# Refining a nanobody against the putative HNH nuclease YajD

Target, YajD from Bacillota: MAIKKQCSKIGCKNLIPRNQKPPYCKEHINEFKQLTSRNRQIQKDEYDEFYSSTPWKKMRAYILSKHNYMCAECKERGELQFADTVHHKQPIREPEGWELRLVESNLVPLCRSCHNKAHREKGGNYNG

Starting nanobody: QVQLVESGGGSVQPGGSLRLSCVVSGYISGIPAIGWFRQVPGKGLEWVSGIVINTGNTYYADSVKGRFTISQDNAKNTVYLQMNSLKPEDTAMYYCAALYVDDDDDDARKYWGKGTQVTVSS

Backbone model:
């Protein structure tokens, strides 16, 4: 028995297979694909714009200067190493991290080794 | 591009002194920090000392505190490491490094000199 569901477009009564993804009928699937593609483009541009933005560059410089260009995690262990990057504790690609993208408490200067370790502990494989 | 040239290494008896120099050329006004590192053959690099150029703040590894002094002469684009009370365990190749720090999308770079040898032996 083929179980069916209604198309997810508001007001559409067309039926589609229950497990179909995306949940749109043939009349509305192209509209959904266009919206999804445009939304993905907007989000990518927003992250790229942030990292090239003047507010970010100023905050990064402030964080580095405040920590004397030293890796914060190495310093905590009694070791001295220059920072290679300023890491977001909550990633900006997540909603909570986006809200904290310029918040000092979400930013930590790290050397490459500690930055790579922080990414592995979060279960991600990041370049950067 | 940034280039660094170390000098001032040599051989000295225990208790002796040497002054290392790190002359920086290229884009100098954008370098926020310079550090000294050392390496014994077959071992990893050990951070020795660092200086933040715009504040003058200095930092030292515990093994050299009280014996080594880092300083700068920005008119000469030079960072010095004065090494006093030298011990045989200070024997190493000494490198200066300048930081170029980028955002998360680009890995940070360190610009390294070719190194200057320090040998402390009786």
């Amino acid at each position: 028995m083929a179980i069916k569901k209604q198309c997810s477009k508001i007001g559409c009564k067309n039926l589609i297979p229950r497990n179909q993804k995306p949940p749109y009928c043939k009349e509305h699937i192209n509209e959904f694909k266009q919206l999804t593609s445009r939304n993905r483009q907007i989000q990518k541009d927003e992250y790229d714009e942030f990292y090239s933005s003047t507010p970010w560059k100023k905050m990064r410089a402030y964080i580095l200067s405040k920590h004397n260009y030293m890796c914060a995690e190495c310093k905590e262990r009694g070791e001295l190493q220059f920072a290679d990057t300023v890491h977001h504790k909550q990633p900006i690609r997540e909603p909570e991290g986006w809200e904290l993208r310029l918040v000092e408490s979400n930013l930590v200067p790290l050397c490459r080794s500690c930055h790579n370790k922080a990414h592995r502990e979060k279960g991600g494989n990041y370049n950067g | 591009q940034v280039q660094l040239v170390e000098s001032g290494g040599g051989s000295v008896q225990p208790g002796g002194s040497l002054r290392l120099s790190c002359v920086v050329s290229g884009y100098i006004s954008g370098i926020p920090a310079i550090g000294w590192f050392r390496q014994v053959p077959g071992k990893g690099l050990e951070w020795v000392s660092g200086i933040v150029i715009n504040t003058g703040n200095t930092y030292y590894a515990d093994s050299v505190k009280g014996r080594f002094t880092i300083s700068q002469d920005n008119a000469k684009n030079t960072v010095y490491l004065q090494m006093n009370s030298l011990k045989p365990e200070d024997t190493a190749m000494y490198y200066c490094a300048a930081l170029y720090v980028d955002d998360d999308d680009d890995d940070a770079r360190k610009y390294w000199g070719k190194g200057t040898q320090v040998t402390v032996s009786s």

The nanobody starts on target loop residues Asn68, Tyr69, Met70, Leu80 and Phe82, with its CDR3 also reaching target Tyr51, Asp84 and Arg112. All structures and binding effects here are computed, not measured.

Numbering is sequential along each chain. Every replacement is in the binder, and each round is compared with the parent sequence, the best design so far.

## Round 1: Leu99→Met, Asp104→Glu, Lys110→Arg

Problem: In CDR3, Leu99 rests against target Tyr69 and Phe82, Asp104 has no stable partner, and Lys110 grazes target Gln81, Phe82 and Asp84. Does this variant show enhanced predicted affinity?

Solution: No, diminished, so the parent sequence stays. No reliable pose emerges. These replacements preserve charge, suggesting that side-chain shape matters.

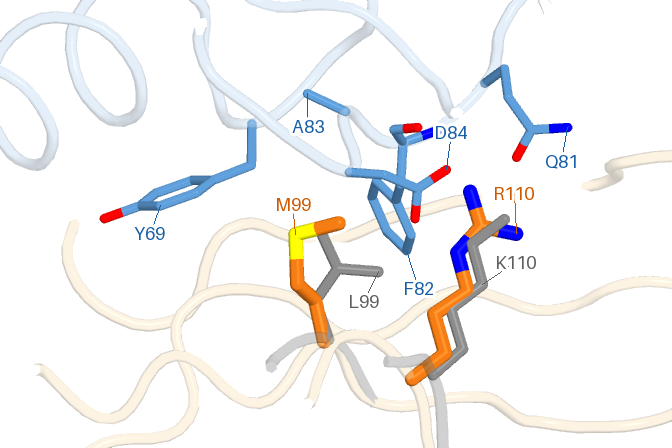
Leu99→Met and Lys110→Arg overlaid on the parent's pose near target Tyr69, Phe82 and Asp84, with old side chains gray, new ones orange and target residues blue. Each close-up shows one of several predicted models, with close polar atoms joined by dashes; the discussion ignores those that don't recur across predictions.

## Round 2: Ile34→Val, Asn57→Ile, Asp105→Arg, Asp106→Gly

Problem: Ile34 (CDR1) brushes target Phe82, and Asn57 (CDR2) hydrogen-bonds to target Asn68. In CDR3, Asp105 lies against target Tyr51, while Asp106 lacks a lasting contact. Would you expect these replacements to destabilise the complex?

Solution: No, it is likely stabilised, and all four carry forward. The pose shifts, with backbone hydrogen bonds joining Arg105 and Gly106 to target Arg60, and Asp104 to target Lys57. Binder Ile57 only skims target Asn68, and Asp107 loses its salt bridge to target Arg112. Glycine's flexibility may help CDR3 reach the target's helix, though no replacement is isolated.

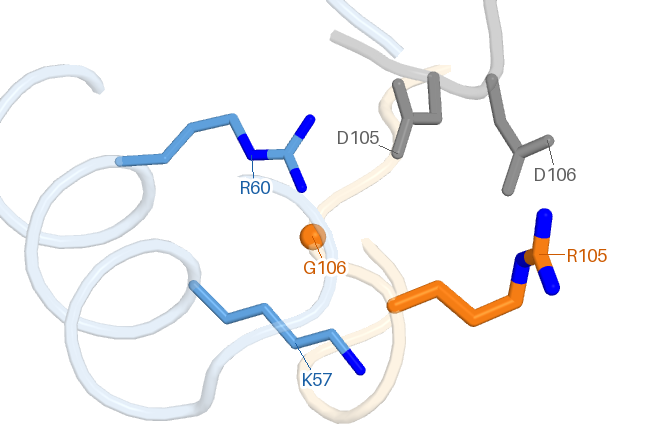
Asp106→Gly and Asp105→Arg near target Lys57 and Arg60, with the old binder overlaid on the new pose.

## Round 3: Ile57→Val, Leu99→Ile

Problem: Binder Ile57 skims target Asn68, and Leu99 leans on target Tyr69. Is the variant predicted to bind more strongly?

Solution: No, it appears to bind more weakly and is dropped. Its pose is uncertain. Alongside round 1, this hints that leucine's shape suits target Tyr69, although position 99 changes alone in neither round.

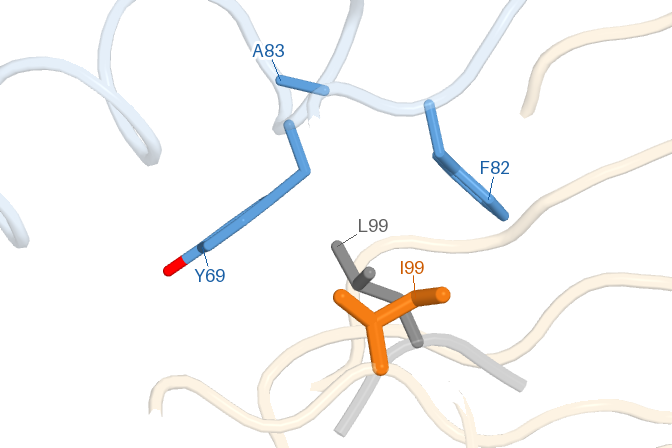
Leu99→Ile near target Tyr69, Phe82 and Ala83.

## Round 4: Asp103→Val, Lys110→Ile

Problem: In CDR3, Asp103 grazes target Lys57, and Lys110 now forms a salt bridge with target Asp84. Claim: the variant is a better predicted binder. Agree or disagree?

Solution: Agree, it is modelled to bind better, and both replacements are kept. Val103 settles against target Ala61 and Ile110 against target Phe82. Together, these nonpolar contacts seem to outweigh losing the salt bridge and Gly106's bond to target Arg60.

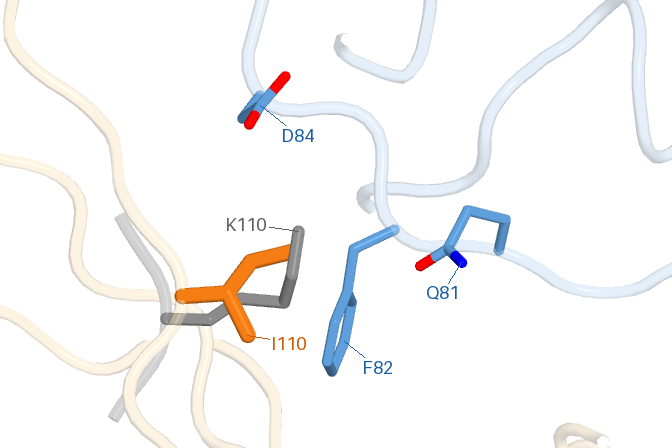
Lys110→Ile beside target Gln81, Phe82 and Asp84.

## Round 5: Gly35→Ser

Problem: Gly35 (CDR1) lightly touches target Phe82. Should Gly35→Ser be considered a gain-of-binding variant?

Solution: No, predicted binding falls sharply, and glycine stays. The variant cannot be placed reliably. Having no side chain, glycine probably leaves room that the target's aromatic ring needs.

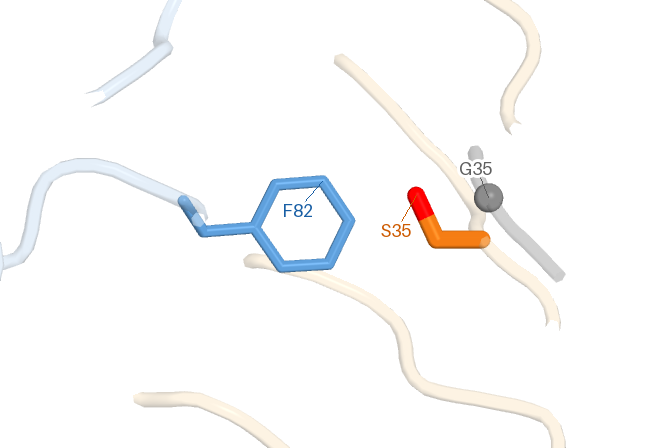
Gly35→Ser beside target Phe82.

## Round 6: Ala33→Ile, Gly35→Ala, Val52→Gln

Problem: In CDR1, Ala33 sits against target Tyr69 and Phe82, and Gly35 brushes the latter. Val52 (CDR2) meets target Asn68 and Tyr69. Does the variant show enhanced computed affinity?

Solution: No, greatly diminished, and it is discarded. No dependable pose is found. All three side chains grow, so crowding around the target's two rings is plausible.

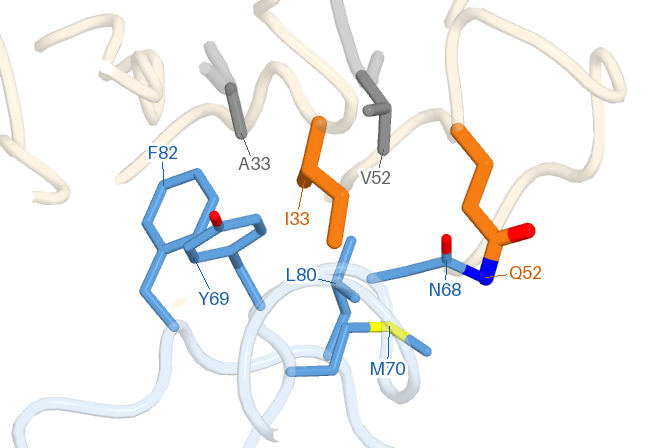
Ala33→Ile and Val52→Gln near target Asn68, Tyr69 and Phe82.

## Round 7: Ala33→Ser, Ala98→Ser, Asp104→Tyr

Problem: Ala33 contacts target Tyr69 and Phe82, Ala98 (CDR3) grazes target Phe82, and Asp104 has a backbone hydrogen bond with target Lys57. Would you expect these replacements to destabilise the complex?

Solution: Yes, likely severely, so the parent sequence stands. The pose is unresolved. Hydroxyls may be costly to bury beside aromatic rings, but the bulky tyrosine could equally be responsible.

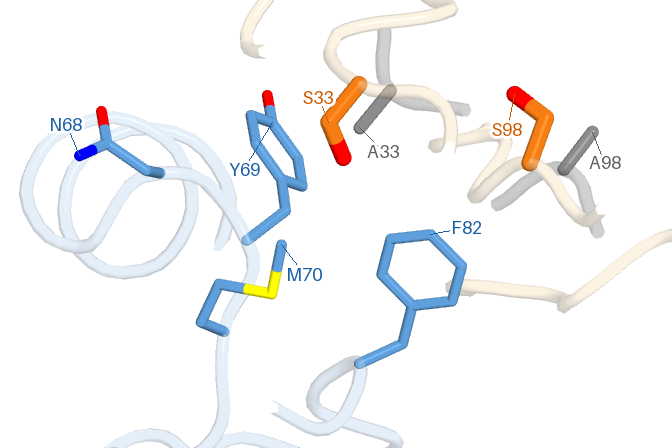
Ala33→Ser and Ala98→Ser near target Tyr69 and Phe82.

## Round 8: Ala98→Met, Arg105→Gln, Gly106→Gln

Problem: These CDR3 residues make only glancing contacts: Ala98 with target Phe82, Arg105 with target Lys57, and Gly106 with target Lys57 and Arg60. Is the variant predicted to bind more strongly?

Solution: No, it appears to bind far more weakly and is set aside. Without a trustworthy pose, the cause is unclear. Methionine may be too large, or losing glycine may restrict the loop.

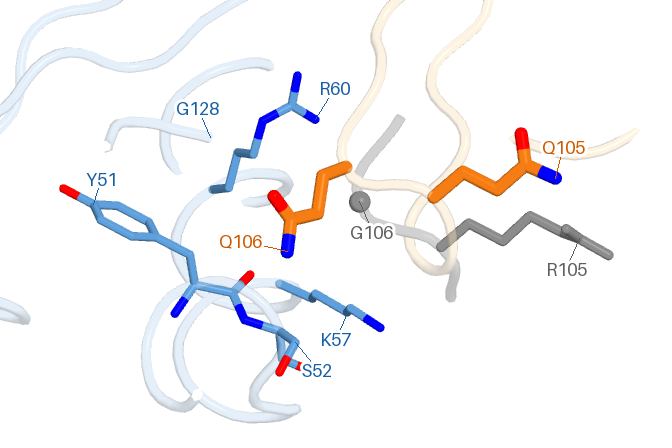
Gly106→Gln and Arg105→Gln overlaid on the parent's pose near target Lys57 and Arg60.

## Round 9: Ala98→Gly

Problem: Ala98 just reaches target Phe82 and now loses its methyl group. Should this be considered a gain-of-binding variant?

Solution: No, the predicted effect is about neutral, and alanine stays. Gly98 makes no persistent target contact, so the methyl probably contributes little.

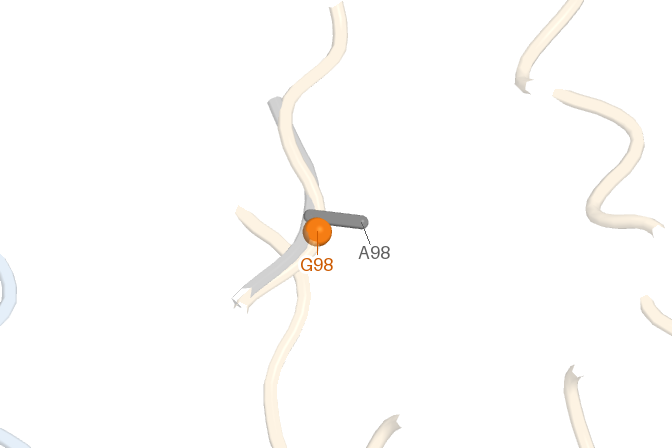
Ala98→Gly, with no target residue near enough to draw.

## Round 10: Pro32→Tyr, Val52→Ile, Ala97→Tyr

Problem: Pro32 (CDR1) rests on target Tyr69, Val52 meets target Asn68 and Tyr69, and Ala97 (CDR3) skims target Phe82. Claim: the variant is a better predicted binder. Agree or disagree?

Solution: Disagree; it is modelled to bind far worse and is dropped. No convincing pose emerges. The added bulk probably overfills the interface or disturbs the binder's fold.

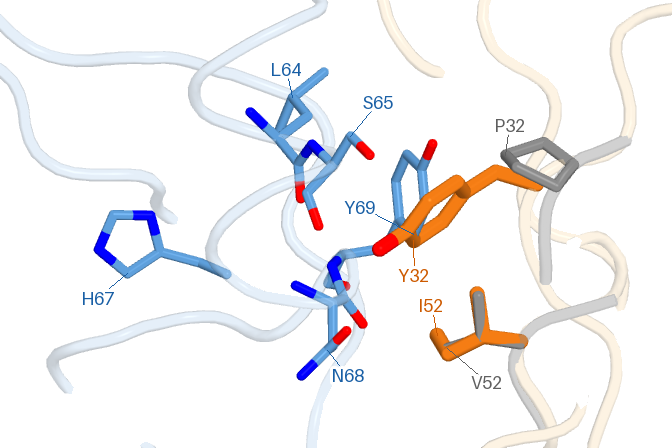
Pro32→Tyr and Val52→Ile overlaid on the parent's pose near target Leu64, Asn68 and Tyr69.

## Round 11: Gly106→Leu

Problem: Gly106 brushes target Lys57 and Arg60. Does the leucine variant show enhanced predicted affinity?

Solution: No, diminished, so glycine remains. Leu106 gains a backbone hydrogen bond with target Arg60, but Val103 loses its packing against target Ala61. A side chain here may reshape the loop at its neighbours' expense.

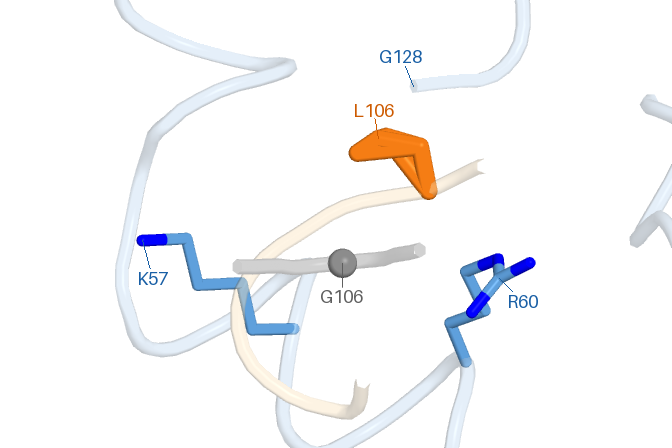
Gly106→Leu near target Lys57 and Arg60.

## Round 12: Ala108→Ser

Problem: Ala108 (CDR3) lies against Asp84 on a target strand. Would you expect Ala108→Ser to destabilise the complex?

Solution: No, the complex is likely much more stable, and serine joins the parent sequence. Ser108 keeps that contact and hydrogen-bonds to target Arg60, which also gains backbone bonds with Gly106 and Asp107. The small hydroxyl may hold the arginine where the loop can engage it.

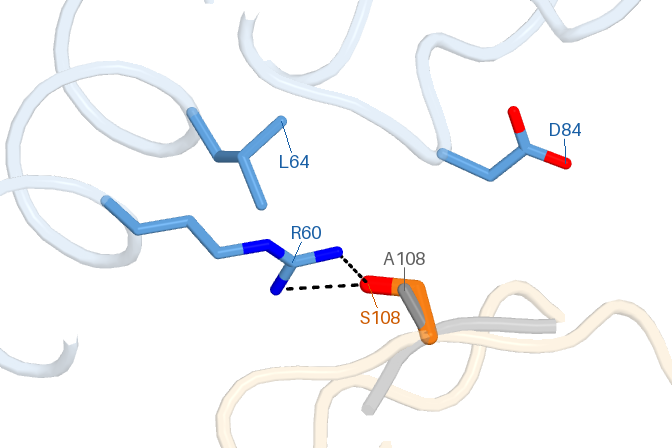
Ala108→Ser among target Arg60, Leu64 and Asp84.

## Round 13: Gly106→Glu, Ile110→Leu

Problem: Gly106 shares a backbone hydrogen bond with target Arg60, and Ile110 presses against target Phe82. Is the variant predicted to bind more strongly?

Solution: No, it appears to bind more weakly and is not kept. The pose shifts, with Leu110 still on target Phe82. Glu106 adds contacts with target Tyr51, Trp56 and Thr85, and Asp104 forms a salt bridge with target Lys57. However, Ala33, Val101 and Val103 lose their packing against target Tyr69, Leu64 and Ala61 respectively, and Asp107 nears the like-charged target Asp84. Lost packing and repulsion probably outweigh the gains.

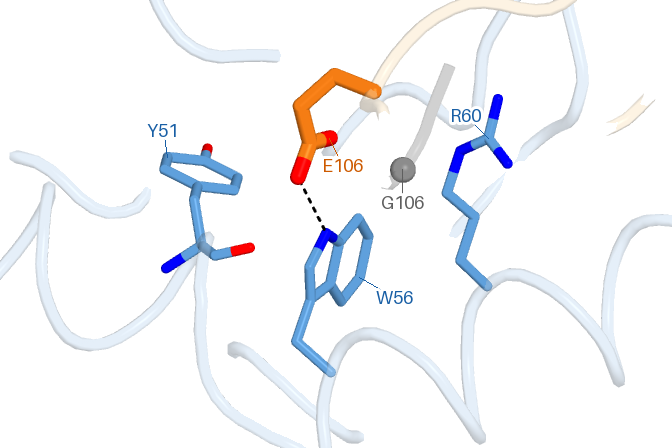
Gly106→Glu near target Tyr51, Trp56 and Arg60, with the old binder overlaid on the new pose.

## Round 14: Pro32→Thr, Gly35→Pro

Problem: Pro32 leans on target Tyr69, and Gly35 grazes target Phe82. Should this be considered a gain-of-binding variant?

Solution: No, a large loss is predicted, and the parent sequence stands. The pose is uncertain. As in rounds 5 and 6, filling position 35 may obstruct target Phe82, though threonine could contribute.

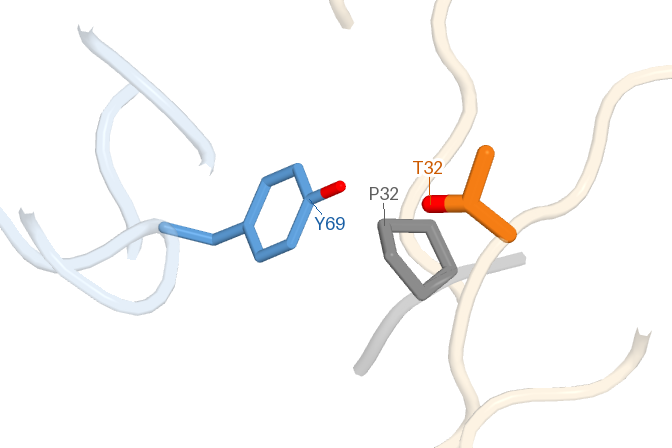
Pro32→Thr beside target Tyr69.

## Round 15: Pro32→Ala, Asp107→Arg, Ile110→Met

Problem: Pro32 contacts target Tyr69, Asp107 has a backbone hydrogen bond with target Arg60, and Ile110 meets target Phe82. Claim: the variant is a better predicted binder. Agree or disagree?

Solution: Agree, it is expected to bind better, and all three carry forward. Ala32 and Met110 keep those aromatic partners, while Arg107 only skims target Arg60. Ala33 loses packing against target Tyr69, and Leu99 against target Phe82. The contacts do not explain the gain.

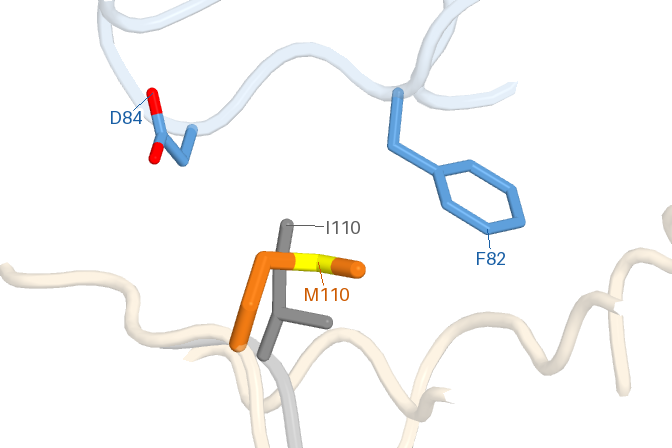
Ile110→Met beside target Phe82 and Asp84.

## What this target wants from a binder

Round 15 gives the best design, predicted to bind far better than the start: QVQLVESGGGSVQPGGSLRLSCVVSGYISGIAAVGWFRQVPGKGLEWVSGIVINTGITYYADSVKGRFTISQDNAKNTVYLQMNSLKPEDTAMYYCAALYVDVDRGRSRMYWGKGTQVTVSS

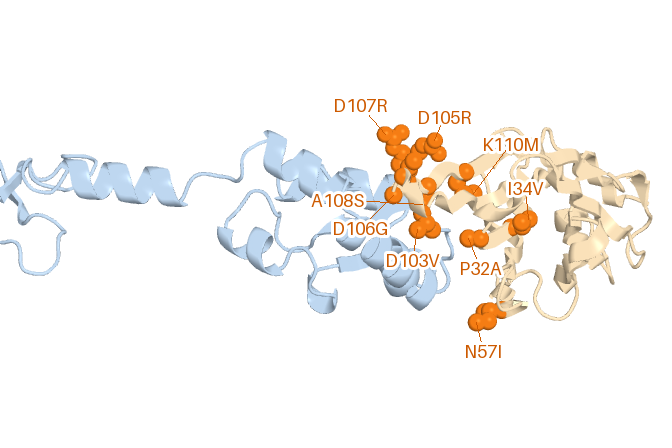
The final complex, with the target pale blue, the binder pale orange and side chains differing from the start as orange spheres.

The predictions favor a nonpolar cradle for target Tyr69 and Phe82, built from small Ala32 and Ala33, framework aromatics Phe37 and Trp47, and hydrophobic Val52, Leu99, Val101 and Met110. Beside it, binder Tyr59 hydrogen-bonds to target Asn68.

Along the target's helix, they favor compact nonpolar residues at binder positions 101 and 103, backbone hydrogen bonds at 104 and 106, and serine at 108 to engage target Arg60, the clearest single gain.

They disfavor replacing binder Gly35 or Gly106 and, less certainly, altering Leu99 or enlarging the small residues around the target's rings. Extra contacts appear not to pay when they displace packing along the helix.